# An antibody Fv against a staphylococcal DUF3168 protein

This site on a DUF3168 domain-containing protein from Staphylococcus poses a problem of mixed chemistry. Exposed aromatic side chains lie near a loop rich in aspartates, so a binder must cover greasy surface while accommodating charges that are costly to strip of water.

Target sequence: MQSAQFQLFNYIFKQVSALGVPVITMRDYHDDVPYPFVMIQSMTDDEHKATFDSYTGRPSATLHIWGLDDDRGAHDALYMQVHNILSDDIALDGYTLFNAQINTNVSDNDTTEQTLIHTTINVEYDAH

Starting heavy chain (HC) and light chain (LC): VH: QVHLVQSGSELKKPGASVKVSCKASGYIFTEESMKWVRQAPGQGLEWMGWILVEYEIPAYAQGFTGRFVFSLDTSVDTAFLEISSLKTEDTGIYYCATILASIDPVTWTILSYKSVWGRGTLVTVSS VL: QSVLTQPPSASGTPGQSVNISCSGSSSIIGKRSVYWYQQLPGTAPKLLIYRTNKRPSGVPDRFSGSKSDTSASLAISGLRSEDEADYYCATVVNNYRFKLFGGGTKLTVL

All structures and binding changes here are computed predictions, with none measured in the lab. Numbering runs sequentially along each chain. Binder residues carry HC or LC, and unprefixed residues belong to the target. Each step is compared with the baseline, the best design up to that point.

## Arg27 and the acidic loop

The first step is HC E31Y. HC Glu31 lies against Arg27, forming a salt bridge and a backbone hydrogen bond. Think of this swap as a predicted downgrade to binding. Tyrosine keeps the backbone bond and touches Thr44, while HC Tyr55 picks up Ser42 and Met43. These gains apparently cannot replace the charge pairing with Arg27.

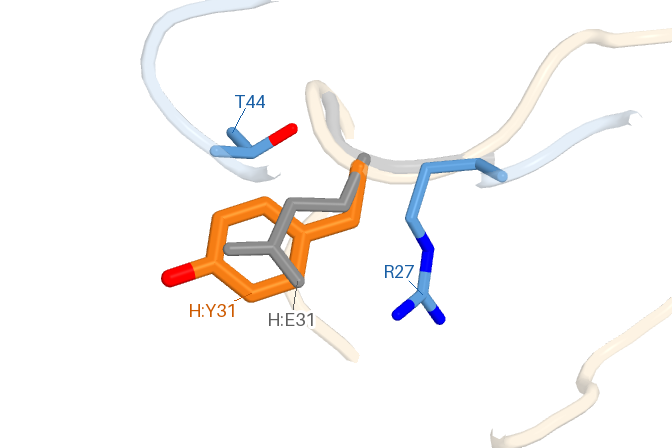
HC E31Y beside Arg27 and Thr44, with the old side chain gray, the new one orange and target residues blue. Dashes in these pictures mark polar contacts in a single prediction; a bond that most other predictions lack is treated as absent in the text.

Next comes LC N95P + LC R97G. LC Asn95 hydrogen-bonds to the Gly20 backbone and rests on Val21 and Pro22. LC Arg97 forms salt bridges with Asp28 and Asp31, bonds to the Val23 backbone, and packs against Ile24, Asp31 and Val33.

Following these swaps, the binder is expected to bind less tightly. Proline makes no lasting contact and glycine only grazes Val33, although HC Lys35 now pairs with Asp28. Lost coverage probably matters, but neither swap can be blamed alone. The baseline stands.

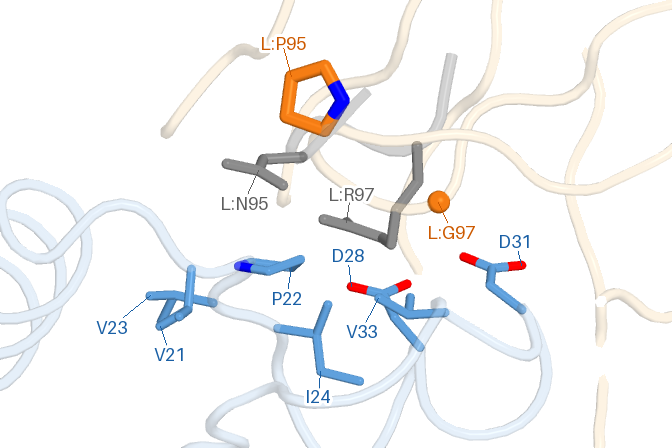
LC N95P + LC R97G, with the Val21 to Ile24 stretch, Asp28, Asp31 and Val33.

HC L52N + LC R51M alters both chains. HC Leu52 sits on Phe9 and Thr25, and LC Arg51 hydrogen-bonds to the backbone of Tyr29, His30 and Asp31. With this pair, the modelled binder holds the target less firmly. Asparagine leaves its predecessor's partners to bond with Asp28, and methionine finds no steady partner. New polar contacts, including HC Glu54 with Arg27, seem a poor trade for the lost packing and backbone bonds.

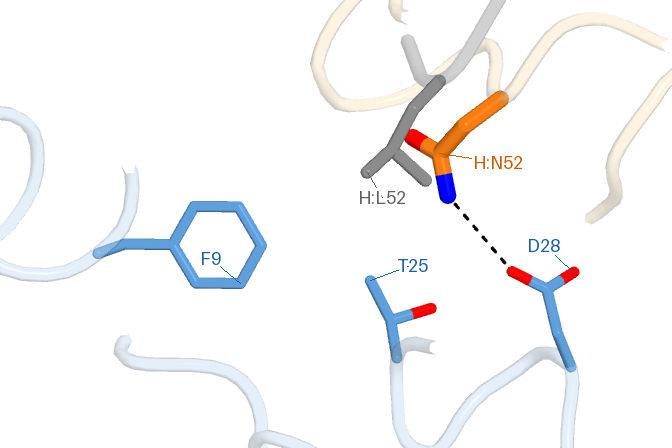
HC L52N with Phe9, Thr25 and Asp28.

LC R97V, on its own, replaces the arginine that bridges Asp28 and Asp31 and reaches Ile24. Its predicted effect on binding is unfavorable. Valine touches Asp31 and Val33 but misses Ile24, and LC Arg51 loses its bonds to His30 and Asp31. Valine may be too short to repay the lost polar contacts with packing.

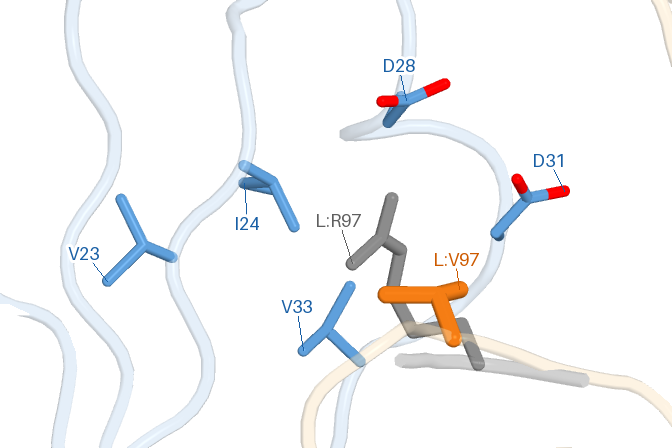
LC R97V among Val23, Ile24, Asp28, Asp31 and Val33.

## The aromatic surfaces and the loops alongside

HC Y55D + HC W108A changes two aromatic residues. HC Tyr55 lies on Phe6 and Phe9, while HC Trp108 nestles among Met26, Tyr29, Met39, His64, Trp66 and His118. Think of the pair as a large downgrade to predicted binding. No reliable pose emerges, so new contacts cannot be read. Plausibly, aspartate suits the phenylalanines poorly and alanine leaves a cavity, though their shares of the loss are unknown.

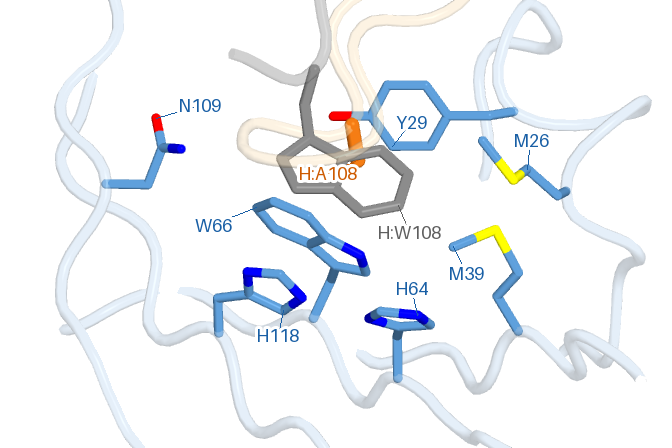
HC W108A laid onto the earlier design's pose, with Met26, Tyr29, Met39, His64, Trp66 and His118.

In LC S33G + LC N95P, the serine being replaced packs against Asp32 and bonds to it through both backbone and side chain. The asparagine covers Gly20 to Pro22. Following this step, the binder should grip less tightly, by prediction. Glycine retains only the backbone bond, proline just brushes Pro22, and LC Arg51 lets go of Tyr29 and His30. Both proline designs fall short, which casts suspicion on that swap without isolating it.

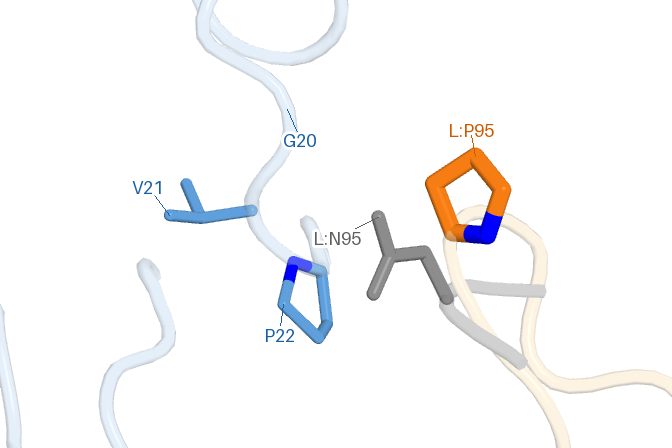
LC N95P beside Gly20, Val21 and Pro22.

HC I99V + LC R97L shortens an isoleucine that touches His30 and again replaces the arginine paired with Asp28 and Asp31. With these swaps, the binder is predicted to hold the target more firmly, and it becomes the baseline.

HC Val99 still meets His30, and LC Leu97 packs on Ile24 and Val33. HC Glu56 gains Phe6, while LC Arg51 loses its bonds to Tyr29 and His30. The arginine's salt bridges are evidently dispensable in this combination. Leucine may reach nonpolar surface that valine misses without burying a charge, but the credit belongs to the pair.

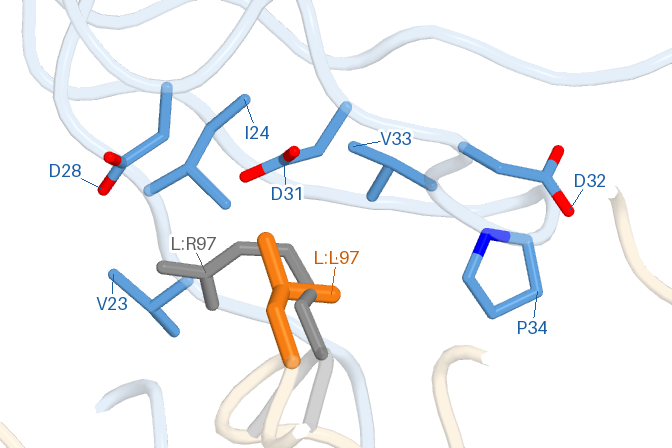
LC R97L with Ile24, Asp28, Asp31, Val33 and neighboring loop residues.

HC Y55K replaces a tyrosine that, in this baseline, contacts Phe6, Phe9 and Met43. The computed effect on binding is strongly unfavorable, and the complex has no trustworthy pose. Since designs with either charge here fare badly, the likely need is a broad, uncharged ring against the phenylalanines.

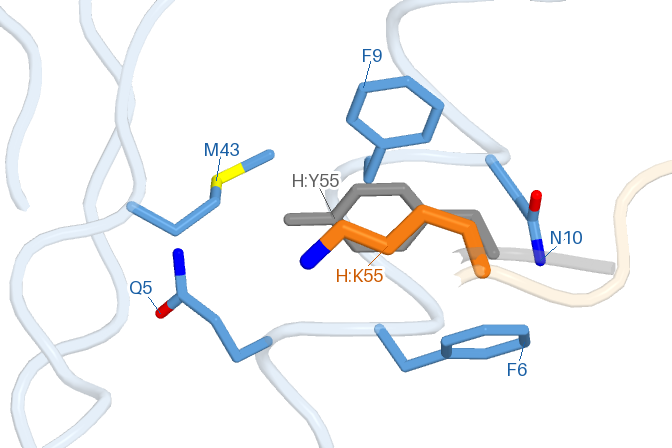
HC Y55K near Gln5, Phe6, Phe9, Asn10 and Met43.

## Around His30 and Asp32, and back to Phe9

LC V92I enlarges a valine that only skims Asp32. Think of it as neutral for predicted binding. Isoleucine touches Asp31 and LC Arg51 regains its bonds to Tyr29 and His30, but LC Ser33 loses its backbone bond to Asp32. The changes may simply cancel, and the swap is not kept.

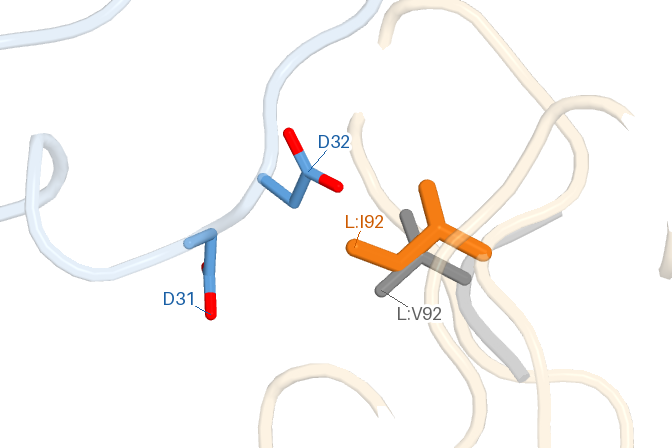
LC V92I beside Asp31 and Asp32.

HC A101G + LC R32K alters an alanine resting on His30 and an arginine resting on Pro34. Following this pair, the binder is expected to bind far less tightly. Glycine scarcely reaches His30, and lysine has no stable contact. Such small contact losses do not fully explain the drop. Glycine might loosen the HC loop carrying HC Trp108, but the lysine could equally be responsible.

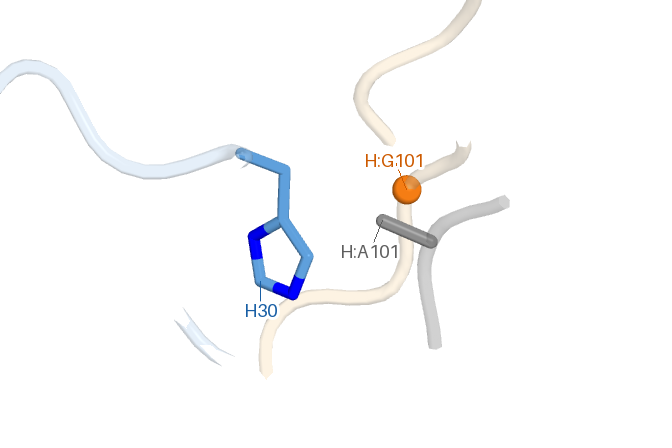
HC A101G next to His30.

HC L52I + LC S33E revisits the leucine on Phe9 and Thr25 and the serine bonded to Asp32. With both, the modelled binder holds the target about as firmly, so the baseline stays. Isoleucine keeps Thr25 and trades Phe9 for Phe13. Glutamate keeps the backbone bond and packing at Asp32, which gains a salt bridge from LC Arg32. Preserved nonpolar cover and that bridge may offset placing two acids together.

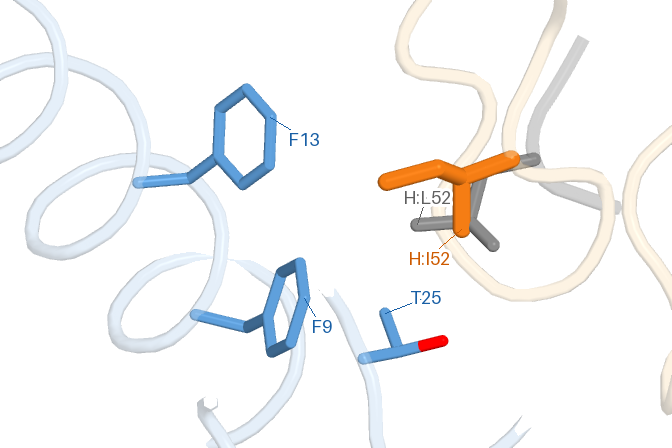
HC L52I with Phe9, Phe13 and Thr25.

HC A101S adds a hydroxyl to the alanine against His30. The prediction shows essentially no effect on binding, and alanine is retained. Serine still packs on His30, while HC Glu56 slips off Phe6. A small side chain seems sufficient here, whether polar or not.

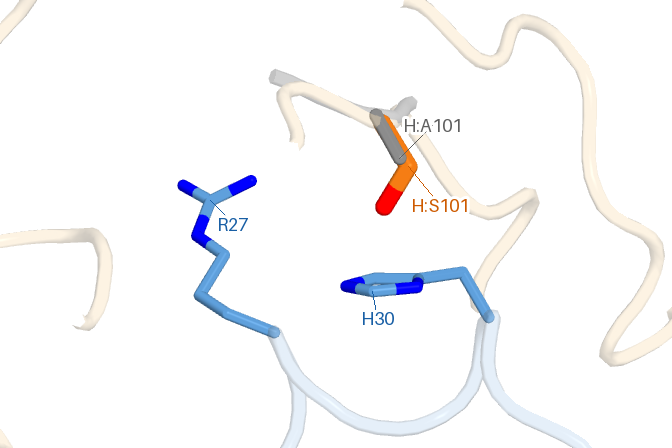
HC A101S with Arg27 and His30.

LC S33A removes the hydroxyl that bonds to Asp32. Think of this swap as a predicted upgrade to binding, and it joins the baseline. Alanine preserves the backbone bond and the packing that glycine lacked, and LC Arg32 forms a salt bridge with Asp32. The glutamate design has that bridge too, so alanine's advantage may lie in allowing it without a competing negative charge.

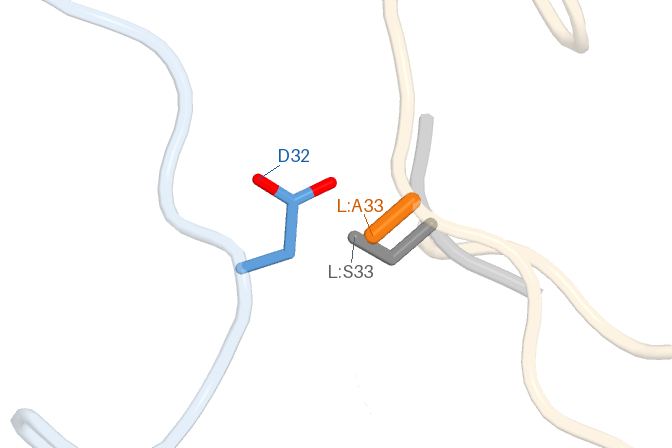
LC S33A against Asp32.

HC Y113V replaces a tyrosine that leans on His30. Following this swap, the binder is expected to bind more tightly, and the change is kept. Valine still touches His30, HC Ile103 gains Met26, and LC Tyr35 gains a hydrogen bond to Asp31. Less bulk probably lets the surrounding loops settle closer.

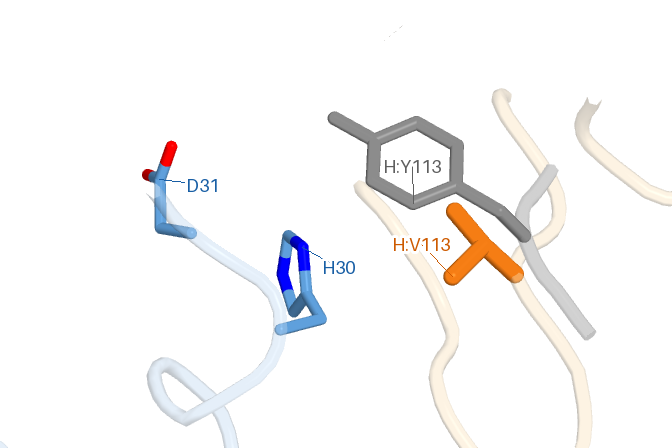
HC Y113V near His30 and Asp31.

## The whole interface

The best design carries HC I99V + HC Y113V + LC S33A + LC R97L. Its predicted binding is far better than the starting design's, and its modelled interface is confident.

Final sequences: VH: QVHLVQSGSELKKPGASVKVSCKASGYIFTEESMKWVRQAPGQGLEWMGWILVEYEIPAYAQGFTGRFVFSLDTSVDTAFLEISSLKTEDTGIYYCATVLASIDPVTWTILSVKSVWGRGTLVTVSS VL: QSVLTQPPSASGTPGQSVNISCSGSSSIIGKRAVYWYQQLPGTAPKLLIYRTNKRPSGVPDRFSGSKSDTSASLAISGLRSEDEADYYCATVVNNYLFKLFGGGTKLTVL

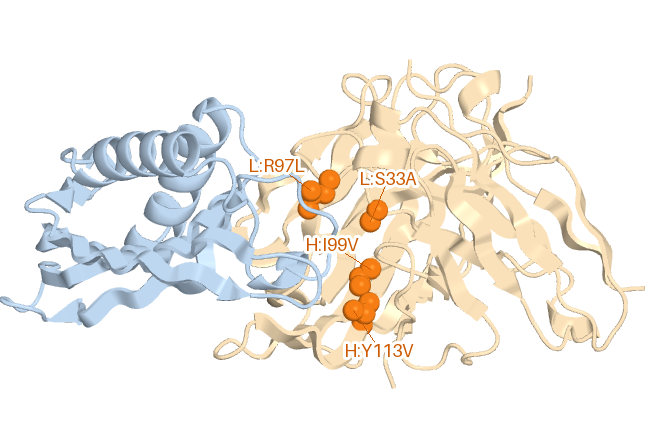
The final complex, with the target pale blue, the binder pale orange and the changed side chains as orange spheres.

The predictions favor generous cover for the target's aromatic surfaces: HC Tyr55 and an aliphatic residue at HC 52 over the Phe9 patch, and HC Trp108 in the Tyr29 and Trp66 pocket, although that tryptophan is never changed alone. Around His30, they favor compact side chains, with valines at HC 99 and HC 113 and alanine or serine at HC 101.

Along the acidic loop, they favor leucine at LC 97 near Val33 and alanine at LC 33 against Asp32. The best design also keeps LC Arg32 paired with Asp32, LC Arg51 and LC Asn95 bonded to target backbone, and HC Glu31 paired with Arg27.

They argue against charge at HC 55, losing the acid at HC 31 and very short side chains at LC 97. Less certainly, because these swaps come only in pairs, they discourage proline at LC 95, glycine at HC 101 and replacing LC Arg32 or LC Arg51.